# Fitting an antibody to S-adenosylmethionine decarboxylase proenzyme

The site posed a problem of mixed chemistry. Its helices, strand and connecting loop placed hydrophobic side chains beside acids, amides and lysines, and covering such a surface risks stripping water from polar groups without giving them new partners. The target was S-adenosylmethionine decarboxylase proenzyme from Planctomycetota, and the binder was an antibody Fv.

Target sequence: MEAYGRHLILEMWDCNRDVLNDAKKITELVSNAADVAGATVIKQFYHEFTPSGITGVAILAESHIAIHTWPVEGYVAADVFTCGTTCDPQLAVEALLKGFSPTDSTTLEIKRGSPMIKGTLLSDACSPV

Starting design: VH: EVQLVESGAEVKKPGSSVKVSCKASGDTSFLYSISWVRQAPGQGLEWMGGIYPFIDRANYAQKFQGRVTITADESTSTAYMELSSLRSEDTAVYYCARADFLEDSDGNLKYAMDVWGQGTTVTVSS VL: QSALTQPASVSGSLGQSVTISCTGSSSYDIGYNTVSWYQQHPGKAPNLMIYDSNRASGVSNRFSGSKSGNTASLTISGLQAEDEADYYCSSSKGNGLTVFGGGTKLTVL

Computed backbone of the complex, before any changes:
Amino acid sequence: MEAYGRHLILEMWDCNRDVLNDAKKITELVSNAADVAGATVIKQFYHEFTPSGITGVAILAESHIAIHTWPVEGYVAADVFTCGTTCDPQLAVEALLKGFSPTDSTTLEIKRGSPMIKGTLLSDACSPV
Amino acid sequence: EVQLVESGAEVKKPGSSVKVSCKASGDTSFLYSISWVRQAPGQGLEWMGGIYPFIDRANYAQKFQGRVTITADESTSTAYMELSSLRSEDTAVYYCARADFLEDSDGNLKYAMDVWGQGTTVTVSS
Amino acid sequence: QSALTQPASVSGSLGQSVTISCTGSSSYDIGYNTVSWYQQHPGKAPNLMIYDSNRASGVSNRFSGSKSGNTASLTISGLQAEDEADYYCSSSKGNGLTVFGGGTKLTVL
């Protein structure tokens, strides 16, 4: 059975610190990631925290990309959720990985709206990519 | 300022291949894409395909699938388009164009082909 | 043939306004796509004028773009002789997939 969407959870460690507190650069990286994946950005919003750190979301015609940065720690948390058959969210993850240049990363994929897991609590539903 | 410099004009025989280069110079973002657009004499613009050099991913118009190969060498900032099995109707000017981020009035970023090469004339004759 | 339909030609007098349309088909909806407009003078490369409703850098405010439903429009006000050129719309979705309209020849009378 087809799921409704693919949801990729991305952990990035020891990222390029030059970009983690630069909202303009992060906007560019997220917009590029969406475009490469075949998605269309409808609207996006980024909040800059004091003294540092950024949380942002891009609303896509196909769902969303969300991103959170910890510049002091060099850590970025992101998630890429796409619906439909015209997007490949793995391409967005690849673009984010290249843009943030982490030395260590983990990507987990969760299939969303899968009839096979309806009514079940699954701790092992995620697939590393 | 960004410039795209294409390789020189070519005269080719039917059945052969042509490879056109497009070198970007100036202050370029590594997040750009390069498209190839052709224009036959007296005709309109026709998108052939494009590439994101950053992740080395190419996409092609259905019409050219199987005959066109688009590649990039990020170390030299150069994209290439190779068109095989040439026919007389492939006689055209071949443009490369860069798409980069342009900000709209809402602050969203859009890719648009904002820089164009001057075109490479390919003539296919027997 | 093209997924995007433009009139083959339009004309206007110096100082007047013209509008060039670009309409998708029943099988090609331009709804969320970025629609751009390119000006091409004879023998020259195309030049980006408009992306969605925004002017490219250095483009006169006489040029404006809009989109409603499955139709995008380029409006040129205060026509000048140098506006005489071919105009192409394009529609791009994500992953760079792009189509061009057939082009419109603008004649300034």

All structures and binding effects described here were predicted by computer, and none was measured. Numbering runs sequentially along each chain rather than following an antibody scheme, and residues without a heavy-chain or light-chain label belong to the target.

## Candidate 1

Substituting R to A at heavy-chain position 57 and N to R at light-chain position 95 gave a design predicted to bind worse than the start. Heavy-chain R57 had rested against L91, while light-chain N95 had touched G38 and shared a backbone hydrogen bond with D35. The candidate could not be placed reliably, leaving the cause unclear. The start remained the running best.

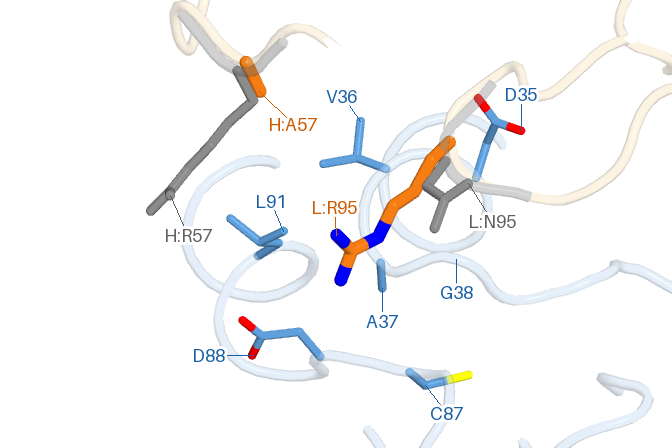
The substitutions at heavy-chain 57 and light-chain 95 are shown near D35, G38 and L91, with old side chains gray, new ones orange and target residues blue. In every panel, a dashed line is a polar contact in that particular model; a bond that most other predictions lack is treated as absent in the text.

## Candidate 2

With L to F at heavy-chain position 31 and N to G at light-chain position 95, the modelled interface improved. In the first heavy-chain binding loop, leucine had reached only L29, whereas phenylalanine spread across K25, E28, L29 and N32. Glycine gave up the G38 contact but kept the backbone bond to D35. Broader coverage of the helix plausibly helped, though neither substitution was tested alone. Both entered the running best.

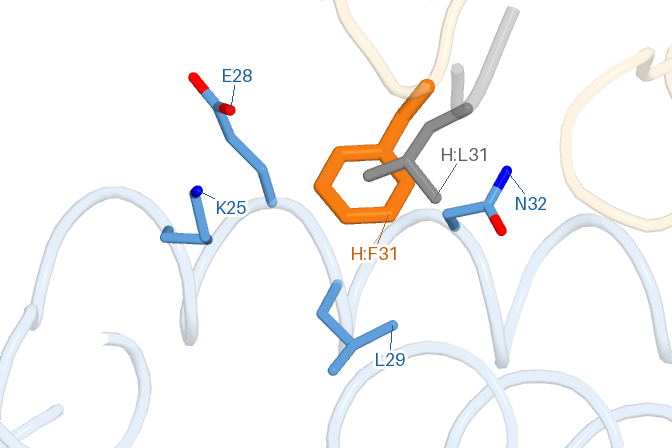
L to F at heavy-chain position 31 is shown beside K25, E28, L29 and N32.

## Candidate 3

Combining L to R at heavy-chain position 109 with G to A at light-chain position 94 made binding far less likely, by the model. Leucine had lain against T27, E28 and S31. Arginine formed a salt bridge with E28 but approached the positive K24. Alanine pressed on G38 and A39, which glycine had only grazed, and light-chain Y32 lost I42. Charge repulsion, loop crowding or both may have been responsible, and neither substitution was kept.

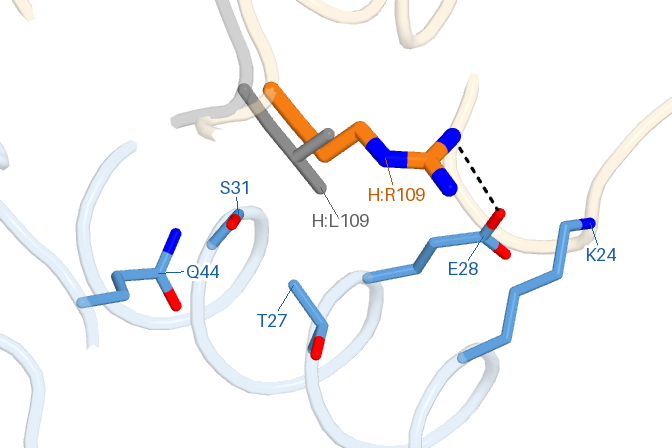
L to R at heavy-chain position 109 appears with K24, T27, E28 and S31.

## Candidate 4

This candidate carried F to Q at heavy-chain position 31, Y to F at heavy-chain position 111 and G to Y at light-chain position 95, and was predicted to bind more weakly. Glutamine only skimmed the helices, and removing the hydroxyl of heavy-chain Y111 removed its hydrogen bond to N32. The new tyrosine bonded to the backbones of A37, T86 and D88, apparently without offsetting the losses. The running best stood.

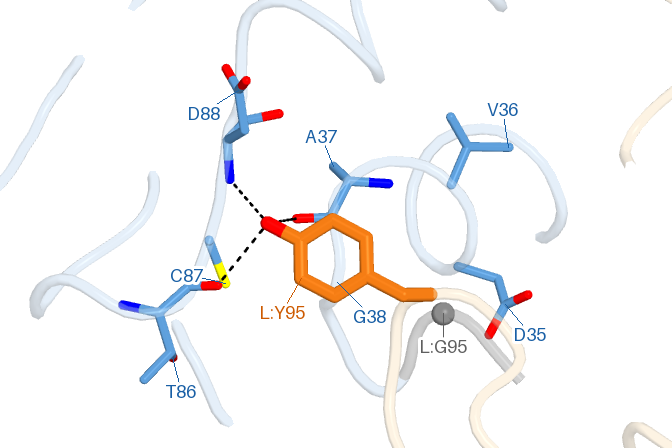
G to Y at light-chain position 95 is drawn with D35, A37, T86 and D88.

## Candidate 5

After Y to F at heavy-chain position 111 and Y to M at light-chain position 32, the modelled interface deteriorated. The hydrogen bond to N32 disappeared again, and contact with D35 dwindled. Methionine still met I42, so the missing heavy-chain hydroxyl was the more visible suspect, although a cost from methionine could not be excluded. Both were discarded.

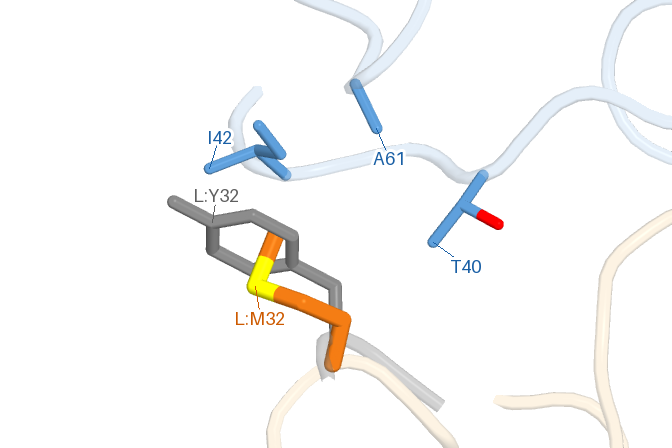
Y to M at light-chain position 32 is shown with T40, I42 and A61.

## Candidate 6

The pair R to N at heavy-chain position 57 and A to T at heavy-chain position 58 was predicted to bind worse and was dropped. Arginine had touched L91 and formed a salt bridge with E94. The shorter, neutral asparagine bonded to N32 instead, while threonine, like alanine, found no lasting partner. The antibody shifted, and heavy-chain F31 lost E28, L29 and N32, suggesting that the original loop helped set the orientation.

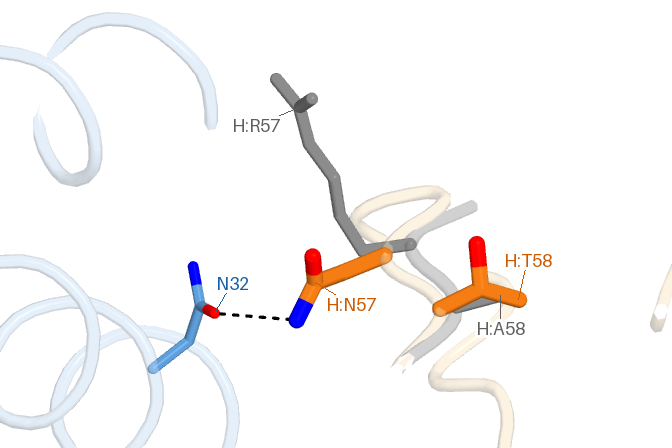
The substitutions at heavy-chain 57 and 58 appear near N32, with the old binder overlaid on the new pose.

## Candidate 7

Together, F to N at heavy-chain position 31, F to H at heavy-chain position 54 and G to D at light-chain position 96 gave a design predicted to bind far more weakly. No dependable arrangement emerged to explain this. Both phenylalanines had touched L29, so polar replacements may have sacrificed hydrophobic packing, and the aspartate may have repelled D35. None was retained.

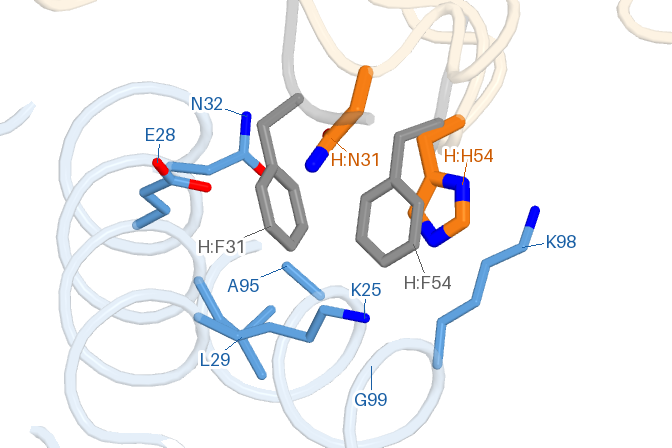
The substitutions at heavy-chain 31 and 54 are laid onto the earlier pose beside L29, N32 and K98.

## Candidate 8

With F to L at heavy-chain position 31, R to T at heavy-chain position 57 and G to I at light-chain position 95, the antibody was less likely to bind, by the model. Leucine made no stable contact, and threonine lost arginine's hold on L91 and E94. Isoleucine met N32 and retained a backbone bond to D35, but the antibody moved and heavy-chain Y52 left D35 and V36. The running best was unchanged.

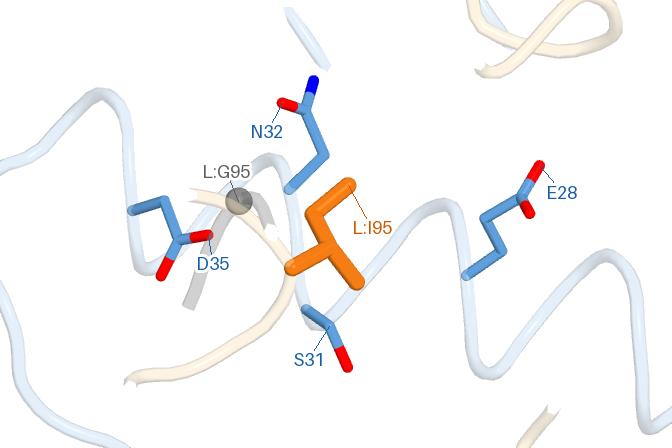
G to I at light-chain position 95 appears near N32 and D35, with the old binder overlaid on the new pose.

## Candidate 9

The heavy chain received F to S at position 31, Y to E at position 52 and F to Y at position 54, and was part of an antibody predicted to bind far worse. Its placement was too uncertain to assign contacts. Serine presumably covered less of the helix, and glutamate put an acid where tyrosine had hydrogen-bonded to the acidic D35. All three were set aside.

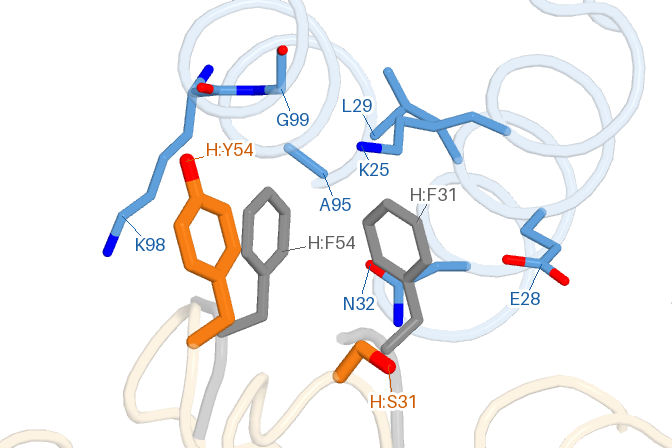
The substitutions at heavy-chain 31 and 54 are superimposed on the earlier pose near E28, L29 and K98.

## Candidate 10

On substituting F to Y at heavy-chain position 101 alone, the modelled interface deteriorated. Phenylalanine, in the third heavy-chain loop, had covered E28, S31 and N32. Tyrosine added hydrogen bonds to the backbones of S31 and N32 but lost E28. Those bonds perhaps failed to repay the cost of burying a hydroxyl, and phenylalanine stayed.

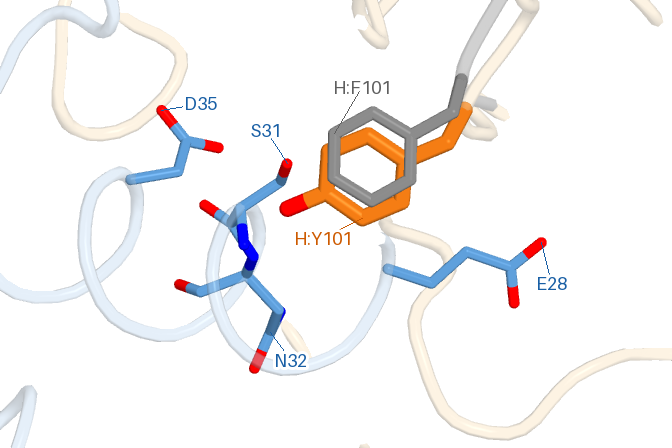
F to Y at heavy-chain position 101 is drawn beside E28, S31, N32 and D35.

## Candidate 11

A design with F to Y at heavy-chain position 54 and Y to K at light-chain position 32 was predicted to bind more weakly. The new tyrosine added contact with G99 but lacked the backbone bond to K98, while lysine let go of I42. Heavy-chain F101 and Y111 also lost their contacts with N32. Either substitution could have been responsible, and neither went forward.

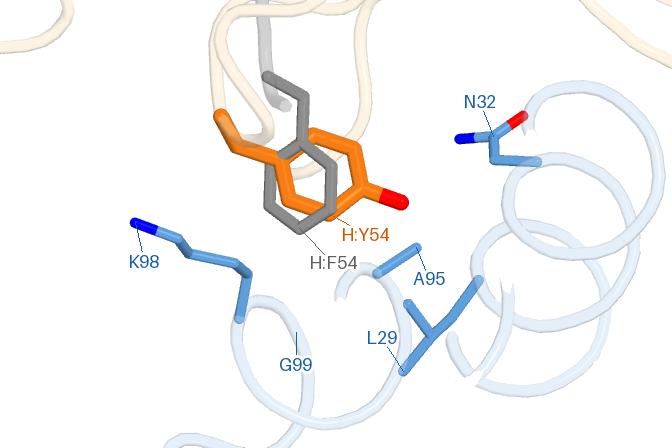
F to Y at heavy-chain position 54 is shown with L29, K98 and G99.

## Candidate 12

Changing G to Y at light-chain position 94 and G to Q at light-chain position 96 left the antibody much less likely to bind, by the model. Both glycines had brushed D35, and the first also lay near G38, A39 and T40. Larger side chains may not have fitted, but no trustworthy structure showed this. The glycines were kept.

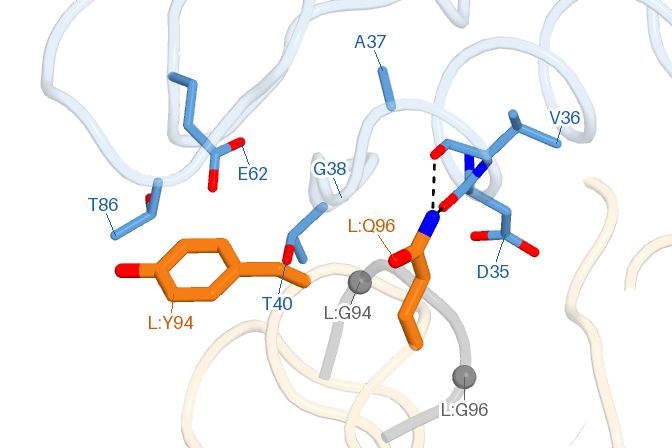
The substitutions at light-chain 94 and 96 appear with D35, G38 and T40.

## Candidate 13

Three heavy-chain substitutions, D to N at position 100, N to D at position 108 and L to R at position 109, gave a design predicted to bind better. The new asparagine only grazed E28 and N32, but removed a negative charge near E28. Aspartate kept the bond to the Q44 backbone, lost that to I42 and gained a salt bridge with K43. Arginine lay along T27 and E28 and bonded to the K24 backbone.

Better charge matching was a plausible explanation. The same arginine had appeared in candidate 3, so that setback could not be read as a general ban on it. All three joined the running best, with their individual contributions unresolved.

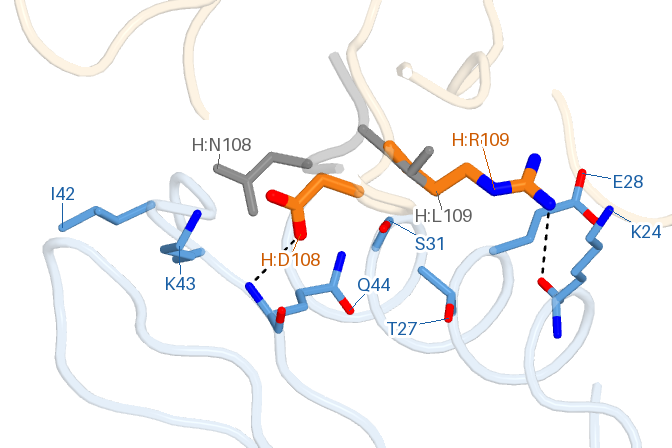
The substitutions at heavy-chain 108 and 109 are shown with K24, E28, K43 and Q44.

## Candidate 14

With only F to W at heavy-chain position 31, the antibody was predicted to bind more tightly. Phenylalanine had been touching L29, N32 and G99. Tryptophan kept these and added E28 and A95, so its larger ring probably spanned the two helices more fully. Heavy-chain R109 also traded its K24 bond for a salt bridge with E28. This became the running best.

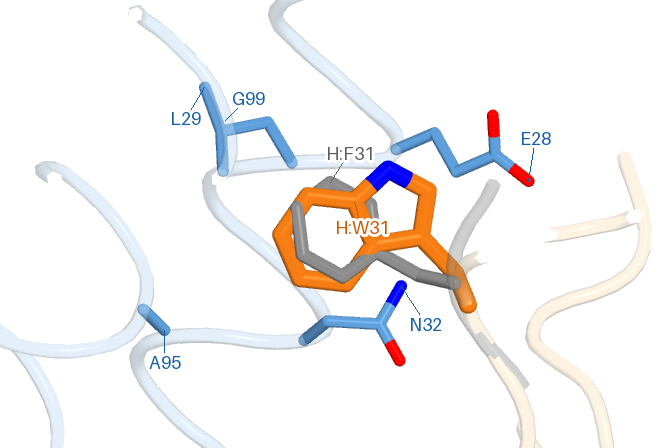
F to W at heavy-chain position 31 appears among E28, L29, N32, A95 and G99.

## Candidate 15

Following G to I at light-chain position 95 alone, the modelled interface deteriorated. Isoleucine still bonded to D35 but lost glycine's backbone-to-backbone link. Despite gains elsewhere, contacts with A95, Q44 and I42 were lost too. The branched side chain may have restricted a loop shape that glycine allowed, and it was rejected.

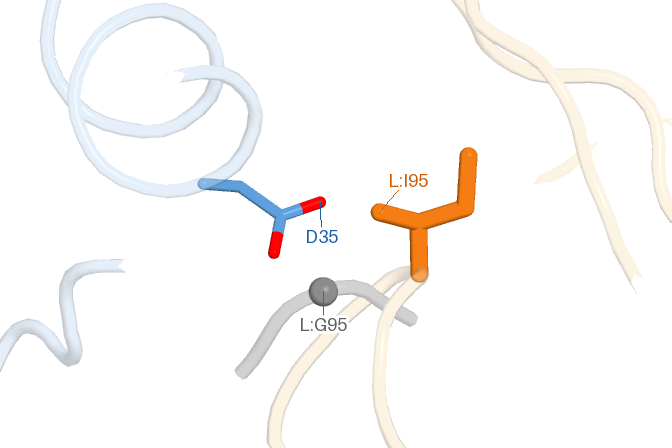
G to I at light-chain position 95 is shown beside D35, with the old binder overlaid on the new pose.

## The final design and what the target favored

Candidate 14 was the best overall, with a confidently modelled interface, and was predicted to bind far better than the start. It carried heavy-chain W31, N100, D108 and R109 and light-chain G95.

Final design: VH: EVQLVESGAEVKKPGSSVKVSCKASGDTSFWYSISWVRQAPGQGLEWMGGIYPFIDRANYAQKFQGRVTITADESTSTAYMELSSLRSEDTAVYYCARANFLEDSDGDRKYAMDVWGQGTTVTVSS VL: QSALTQPASVSGSLGQSVTISCTGSSSYDIGYNTVSWYQQHPGKAPNLMIYDSNRASGVSNRFSGSKSGNTASLTISGLQAEDEADYYCSSSKGGGLTVFGGGTKLTVL

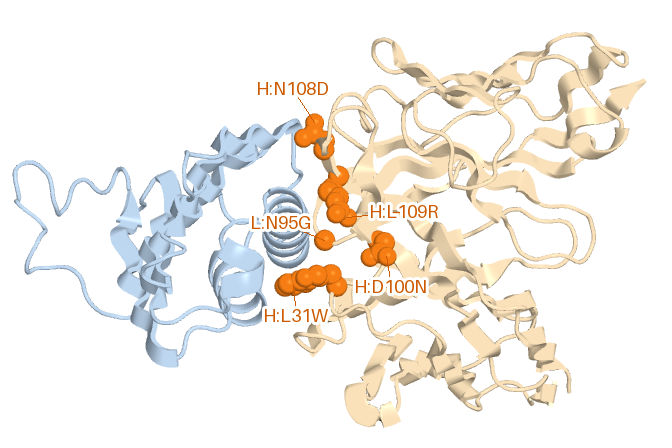
The whole final complex shows the target in pale blue, the binder in pale orange and side chains that differ from the start as orange spheres.

The predictions favored aromatic coverage of the helices: a large ring at heavy-chain 31, preferably tryptophan, and phenylalanine over tyrosine at heavy-chain 101. Heavy-chain Y52 hydrogen-bonded to D35, heavy-chain F54 and I55 covered V36, the long heavy-chain R57 reached L91, and light-chain Y32 met I42.

Around that core, they favored complementary charges, with heavy-chain E103 facing K24, heavy-chain R109 facing E28 and heavy-chain D108 holding the Q44 backbone beside K43. They also favored glycines at light-chain 94 to 96, whose backbones bonded to T40 and D35.

The predictions argued against bulk in that glycine stretch, small or polar replacements for the aromatic residues, shortening heavy-chain R57 and removing the hydroxyl of heavy-chain Y111. Most of these warnings came from combined substitutions, so the clearest preferences were those tested alone: heavy-chain W31, heavy-chain F101 and light-chain G95.